Scientist: A leucine sits between two arginines on one helical face of our target, a GPW/gp25 family protein from Cyanophyceae. The target sequence is MTGRKNLVQAVLNRLHTRQGELAELGHPDYGSRLHELMGELNSDRTRRLAELYLRQCLAQESRIAEVVEVSFEPPQRDLGLQTTLAAQVILRPVDELATIVLNVTLAL

The starting nanobody is EVQLVESGGGLVQAGGSLRLSCVASGITIGSRYMAWYRQPPGNERDWVATILDGITAYADSVKGRFTVSRDNAKNTLYLQMNSLEPEDTATYYCWDDSTNIWGQGTLVTVSS

The predicted pose of the binder on its target:
């Protein structure tokens, strides 16, 4: 129980930390580039880049054996306004068959 | 002048394989954010695969069958297409994010 919750929290912390923010503490690669998407439209380009940034960040976490899937909710089109990118990440921890479903939202 | 030129398309039977090439000139492809898209006849352009540094991602419809890669010595982006299906029939385009330049496309036709 605690191991799975610990991994989820560690992943969320890494995703929500700007890569490079901890460089002066000796951790220049820790974090994600997801913050670089702020101010972008929730477009196909943005969602494709967000997936790459998610995979790049999660590849740093040795307790993850595989990122099985990254999917996105489509933007709402009726009102023409969507300022949130909503992703579902399915990952598999090392030495486990069971997966973890992680929901990630990013304000654009 | 920046150019992307695709090649390697053609007619192939279902189950077959093709490798597409996208040769860049005027830029160095390096670790850039680049992609393959495709436009089936009479349809809109769809995303196929992306690459940034060594990280890749694929549309669900091609995952496990297609592989994007690059050869920096030849300044070329590749798309290896295996287990081709008739729905893979499309014009395939190479794209570079930073210049927003597209190639002219290369036609792939998969017969049943």
């Amino acid at each position: 129980m605690t191991g799975r919750k610990n991994l989820v929290q560690a992943v969320l912390n890494r995703l929500h930390t700007r890569q490079g923010e901890l460089a002066e503490l000796g951790h220049p690669d820790y974090g994600s580039r997801l913050h670089e998407l702020m101010g972008e439209l929730n477009s196909d380009r943005t969602r494709r880049l967000a997936e790459l940034y998610l995979r790049q960040c999660l590849a740093q976490e040795s307790r993850i054996a595989e990122v099985v899937e990254v999917s996105f909710e489509p933007p709402q089109r009726d009102l023409g306004l969507q300022t949130t990118l909503a992703a579902q990440v399915i990952l598999r921890p090392v030495d486990e068959l069971a997966t973890i479903v992680l929901n990630v939202t990013l304000a654009l | 002048e920046v150019q992307l030129v695709e090649s390697g398309g053609g007619l192939v039977q279902a189950g077959g394989s093709l490798r597409l090439s996208c040769v860049a000139s005027g830029i160095t492809i390096g670790s850039r954010y680049m992609a393959w898209y495709r436009q089936p006849p009479g349809n809109e352009r769809d995303w196929v695969a992306t690459i940034l540094d060594g990280i890749t991602a694929y549309a669900d419809s091609v995952k496990g069958r297609f592989t994007v890669s690059r050869d920096n010595a030849k300044n070329t982006l590749y798309l290896q297409m295996n287990s081709l299906e008739p729905e893979d029939t499309a014009t395939y385009y190479c794209w570079d994010d930073s210049t927003n330049i597209w190639g002219q496309g290369t036609l792939v036709t998969v017969s049943s």

Colleague: Numbering runs sequentially along each chain, so that leucine is target L52; the binder has its own L52 in CDR2. All structures and binding effects here are computed estimates, untested by experiment.

Scientist: Is binder I51P harmful or helpful?

Colleague: Very harmful, the predictions suggest. I51, in CDR2, only grazes target L52, yet the mutant has no reliable docking. Proline may distort the backbone that positions its neighbours.

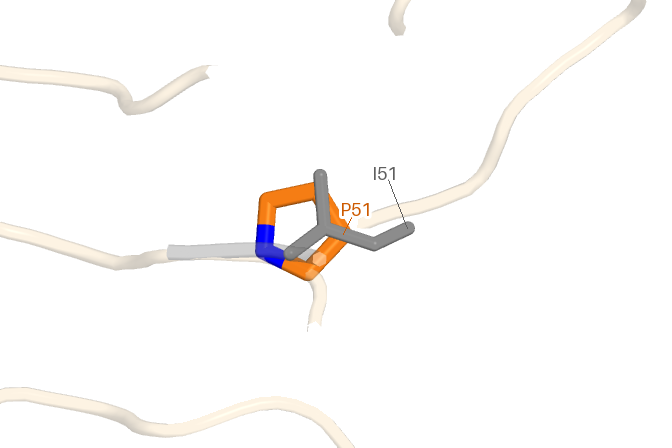
I51P overlaid on the parent's pose, with the old side chain gray, the new one orange, and no target residue (blue in these close-ups) near enough to draw. Each close-up shows one of several predicted models, with close polar atoms joined by dashes; the text follows the consensus of the predictions, so the two can differ.

Scientist: Does binder L52T weaken or strengthen binding?

Colleague: It greatly weakens predicted binding. The leucine rests against target L52 and Y53, and with threonine no convincing complex forms. A shorter, polar side chain probably covers that hydrophobic patch poorly.

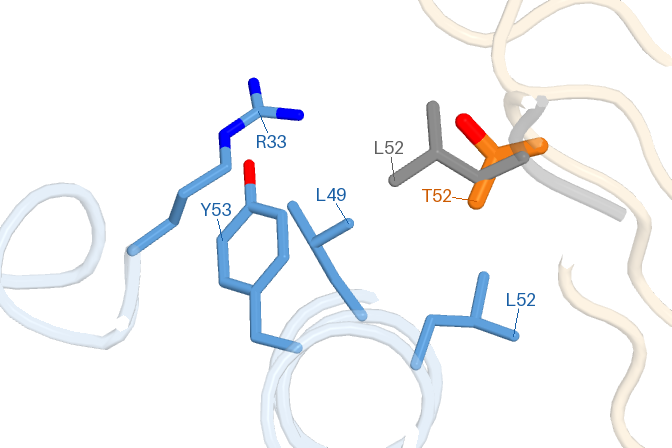
L52T overlaid on the parent's pose, with target R33, L49, L52 and Y53.

Scientist: Does T50S, in CDR2, compromise recognition?

Colleague: No, predicted recognition improves greatly. Threonine only brushes target R48 and L52, whereas serine settles against that leucine, although binder Y33 loses its hydrogen bond to the backbone of target L49. Removing the branching methyl may allow a closer fit. This mutant becomes the parent sequence.

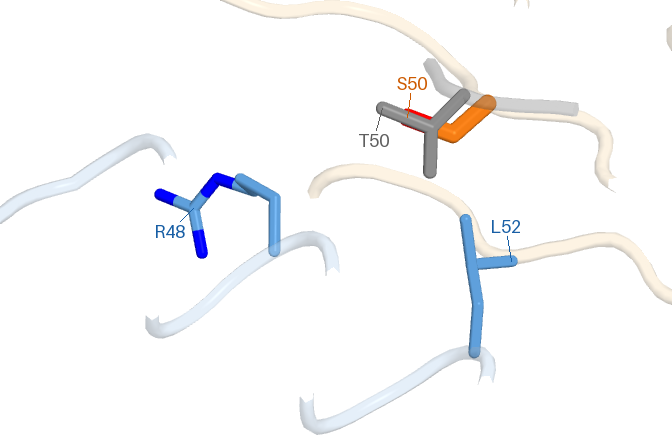
T50S beside target R48 and L52.

Scientist: Is S50H+A57H harmful or helpful?

Colleague: Very harmful, by prediction. Binder S50 and A57 lie against target L52 and E51 respectively, and the mutant finds no dependable placement. Two rings may crowd the helix, but either could be responsible.

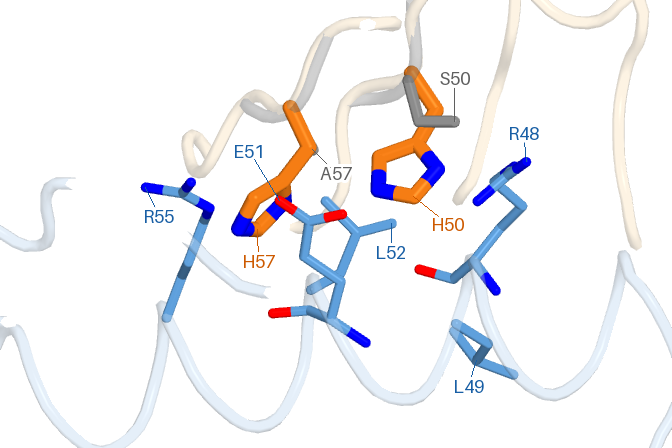
S50H+A57H overlaid on the parent's pose, with target R48, L49, E51, L52 and R55.

Scientist: Does T56I weaken or strengthen binding?

Colleague: Neither; predicted binding is steady. Both side chains at this CDR2 position just skim target L52 and R55, so extra hydrophobicity seems to have little to work with. The parent keeps threonine.

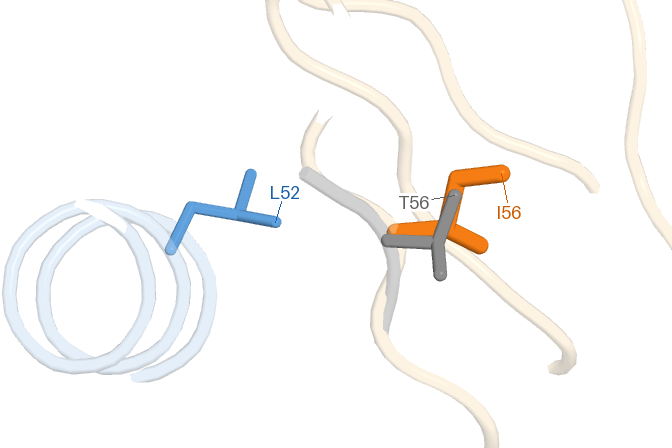
T56I near target L52.

Scientist: Does binder L52V compromise recognition?

Colleague: Yes, predicted recognition suffers. Valine still meets target L52 but loses Y53. Binder D53 gains a salt bridge to target R33 and a hydrogen bond to Q56, which apparently cannot make up for the shorter hydrophobic reach.

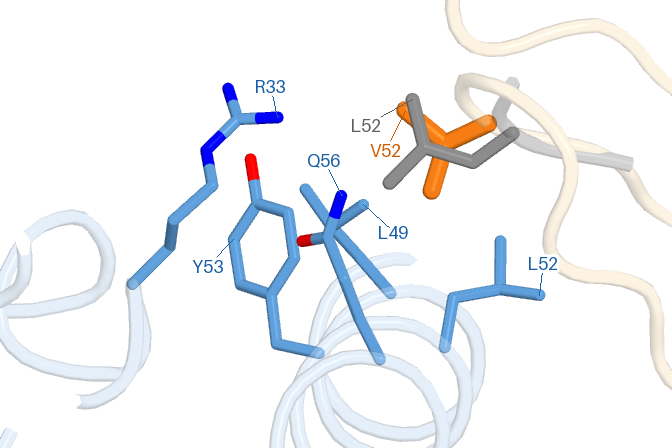
L52V with target R33, L49, L52, Y53 and Q56.

Scientist: Is T56I+D97N harmful or helpful?

Colleague: Very harmful in the model. Binder D97, in CDR3, forms a salt bridge with target R45, and the mutant has no trustworthy binding mode. Since T56I alone is neutral, the likely cause is D97N, which removes the charge facing that arginine.

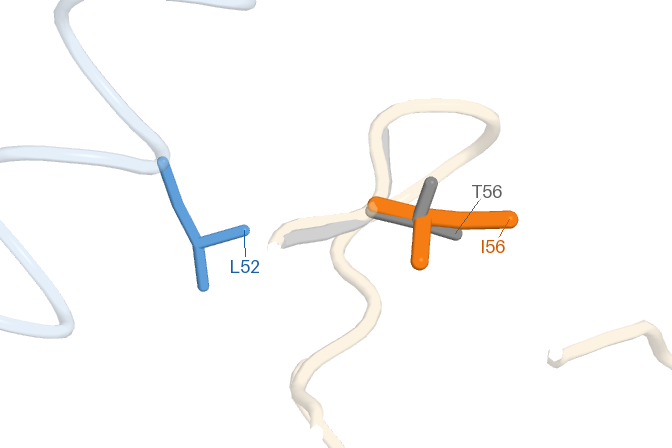
The T56I change of T56I+D97N, near target L52.

Scientist: Does D53S+I55G weaken or strengthen binding?

Colleague: It sharply weakens predicted binding, leaving the docking uncertain. In the parent's CDR2, D53 hardly reaches target Q56, while I55 lies across target L52, R55 and Q56. Stripping away that side chain is a plausible cause, though the changes aren't separated.

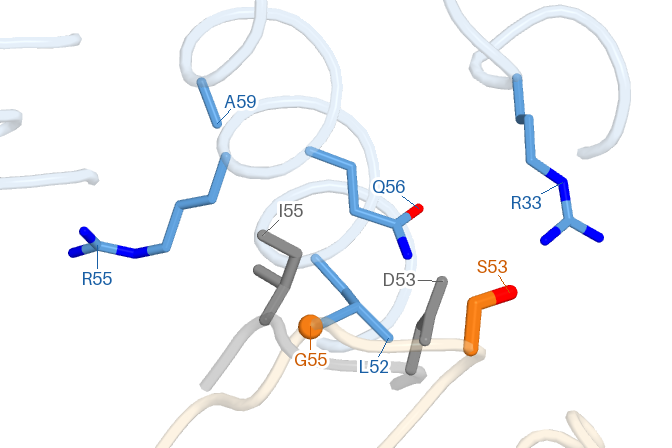
D53S+I55G with target R33, L52, R55, Q56 and A59.

Scientist: Does G54D+I55T compromise recognition?

Colleague: No, predicted recognition improves. Threonine retains isoleucine's contacts with target L52, R55 and Q56, and binder D53 gains a hydrogen bond to Q56. Position 54 makes no lasting contact either way. A compact, partly polar side chain may suit this edge of the patch, but neither change can take sole credit. Both enter the parent sequence.

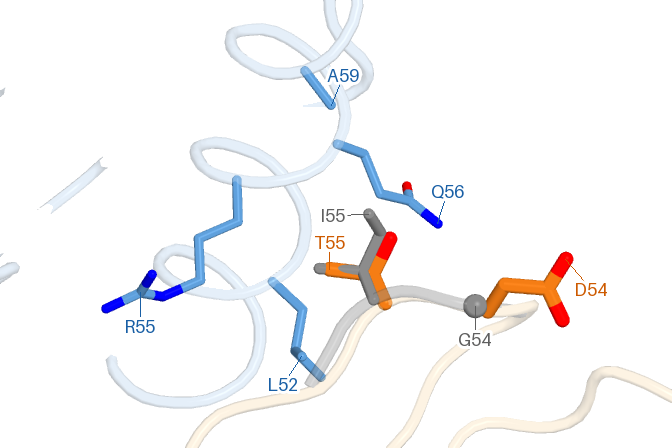
G54D+I55T with target L52, R55, Q56 and A59.

Scientist: Is D53E+T55S harmful or helpful?

Colleague: Harmful, according to the prediction. Glutamate keeps the hydrogen bond to target Q56 and adds a salt bridge to R33, but serine touches only Q56, giving up target L52 and R55. The lost packing may outweigh the new charge pair.

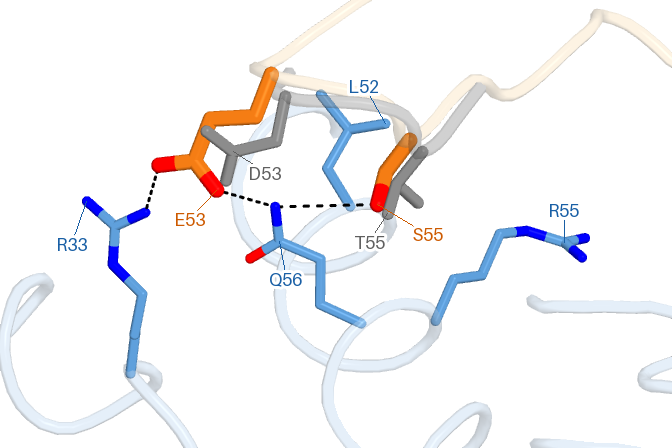
D53E+T55S with target R33, L52, R55 and Q56.

Scientist: Does G30S+S98E weaken or strengthen binding?

Colleague: Neither; modelled binding holds steady. These positions, in CDR1 and CDR3, make no persistent target contact before or after, which fits the result. The parent sequence stays as it is.

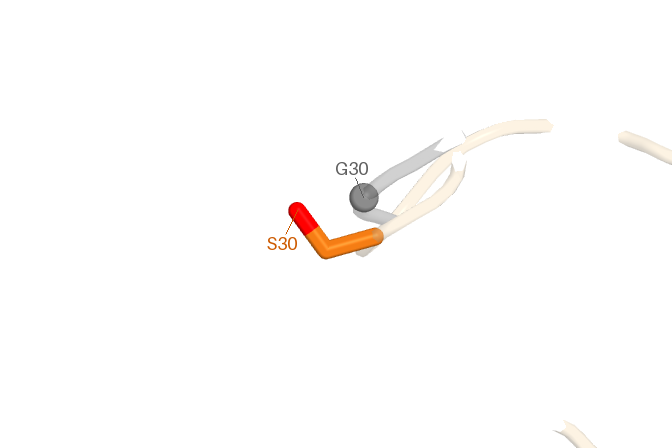
The G30S change of G30S+S98E, with no target residue near enough to draw.

Scientist: Does D53E+T55Q compromise recognition?

Colleague: Yes, predicted recognition declines. E53 again pairs with target R33 and hydrogen-bonds to Q56. Glutamine at 55 keeps target R55 and Q56 but loses L52, as does binder S50. Both mutants with D53E give up contact with that leucine, though the glutamate itself could also be at fault.

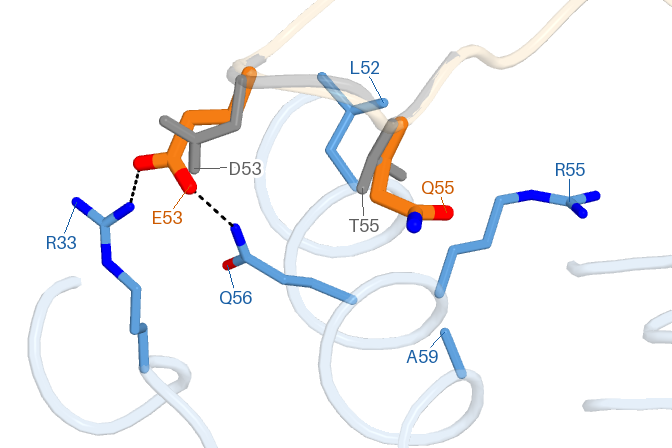
D53E+T55Q with target R33, L52, R55, Q56 and A59.

Scientist: Is Y33R, in CDR1, harmful or helpful?

Colleague: Very harmful, the model indicates. The tyrosine ring covers target L49 and L52, and the mutant has no credible docked position. Arginine would bring positive charge onto those leucines and near target R45 and R48, probably a poor match for both.

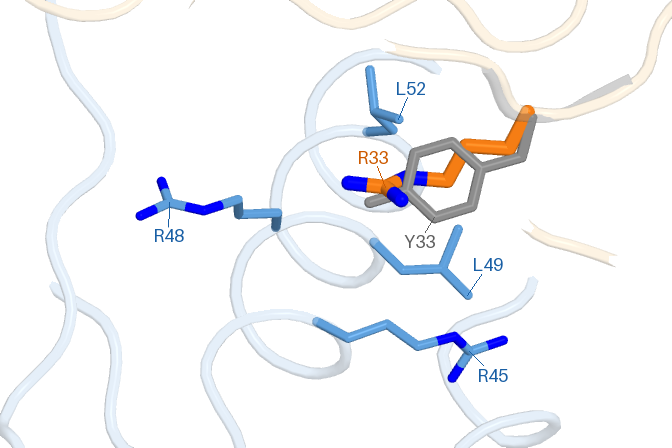
Y33R overlaid on the parent's pose, with target R45, R48, L49 and L52.

Scientist: Does S50Q weaken or strengthen binding?

Colleague: Neither; expected binding is about the same. Glutamine keeps serine's contact with target L52, leans on R48 and hydrogen-bonds to its backbone. So a longer, flexible side chain fits, though the contacts don't explain why it gains nothing. Serine stays.

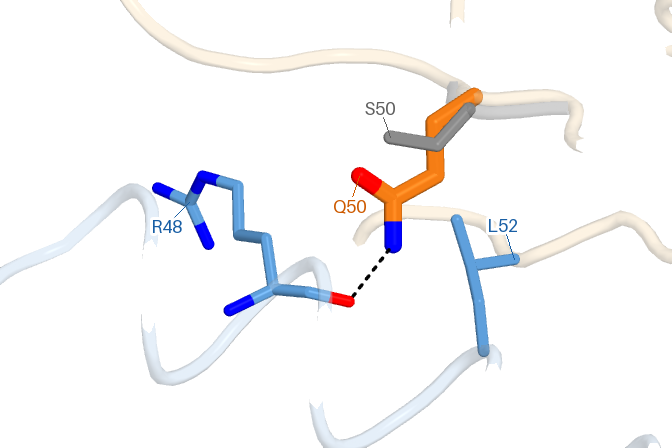
S50Q with target R48 and L52.

Scientist: Does binder L52M+D97E compromise recognition?

Colleague: Yes, predicted recognition is severely compromised, with no well-defined complex. The parent's leucine contacts target L52, Y53 and Q56, and its backbone hydrogen-bonds to Q56, while D97 pairs with target R45. Both changes preserve the general chemistry, so shape or length may matter at either position.

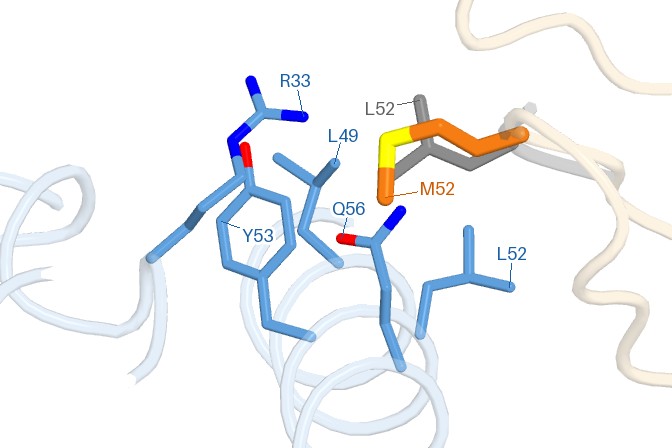
The L52M change of L52M+D97E, with target R33, L49, L52, Y53 and Q56.

Scientist: Is Y33F+S98E harmful or helpful?

Colleague: Helpful, as modelled. Phenylalanine keeps target L49 and L52 and adds contact with R48, while position 98 still has no stable partner. Dropping the hydroxyl may let the ring sit better on the nonpolar surface. The neutral G30S+S98E result points toward Y33F, without isolating it. Both changes join the parent sequence.

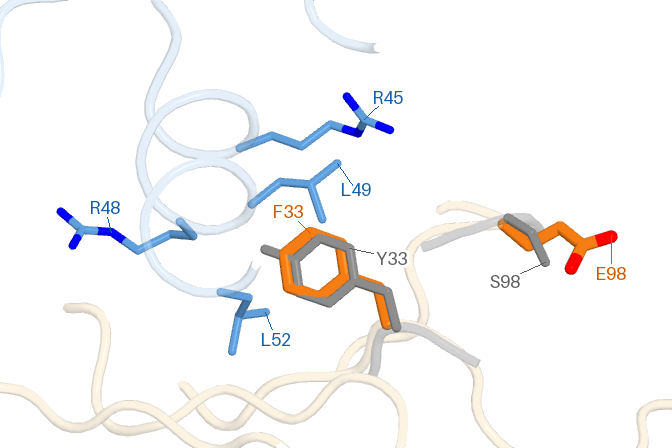
Y33F+S98E with target R45, R48, L49 and L52.

Scientist: Does binder L52G+D97L weaken or strengthen binding?

Colleague: It greatly weakens predicted binding, and the mutant cannot be placed reliably. Glycine removes the side chain that meets target L52, Y53 and Q56, and leucine cannot form a salt bridge with R45. Either loss might suffice.

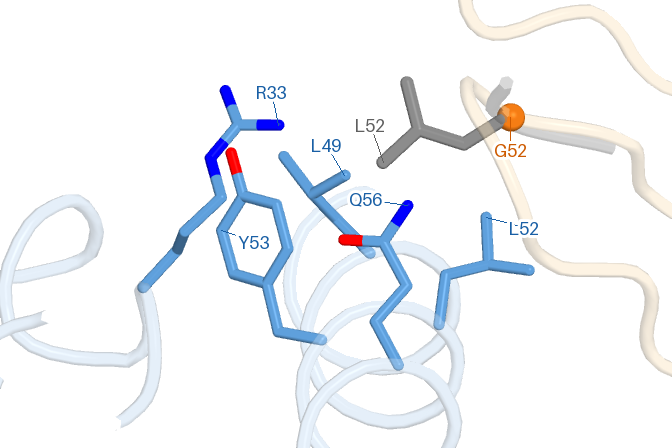
The L52G change of L52G+D97L, overlaid on the parent's pose with target R33, L49, L52, Y53 and Q56.

Scientist: Which design comes out best overall?

Colleague: The one carrying Y33F+T50S+G54D+I55T+S98E, with a confidently modelled interface and far better predicted binding than the start. Its sequence is EVQLVESGGGLVQAGGSLRLSCVASGITIGSRFMAWYRQPPGNERDWVASILDDTTAYADSVKGRFTVSRDNAKNTLYLQMNSLEPEDTATYYCWDDETNIWGQGTLVTVSS

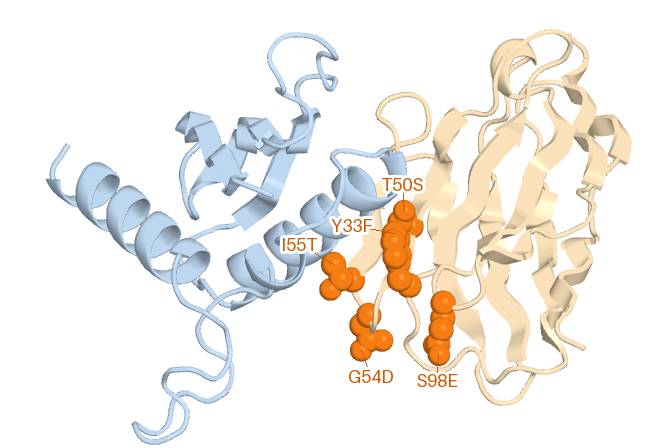
The final complex, with the target pale blue, the binder pale orange and side chains that differ from the start as orange spheres.

Scientist: What does this target want from a binder?

Colleague: The predictions favor close coverage of target L52 and its neighbours L49 and Y53. On the binder, that means an aromatic ring at 33, with phenylalanine in the best design, leucine at 52, and serine or glutamine at 50. Threonine at 55, accompanied by D54, spans the boundary between target L52 and polar R55 and Q56.

Around that core, they favor binder D97 pairing with target R45 and D53 hydrogen-bonding to Q56. Binder A57 rests against target E51, while in the framework W47 meets target R48 and Y37 hydrogen-bonds to D44. Binder D60 and K63 remain near like charges, target E69 and R55, and no mutant tests relieving that.

They argue against proline at binder 51, arginine at 33, histidines at both 50 and 57, shortening leucine 52 or neutralizing D97. Every mutant that gains a salt bridge to target R33 also loses hydrophobic contact and is predicted to bind worse, so that trade is one to avoid.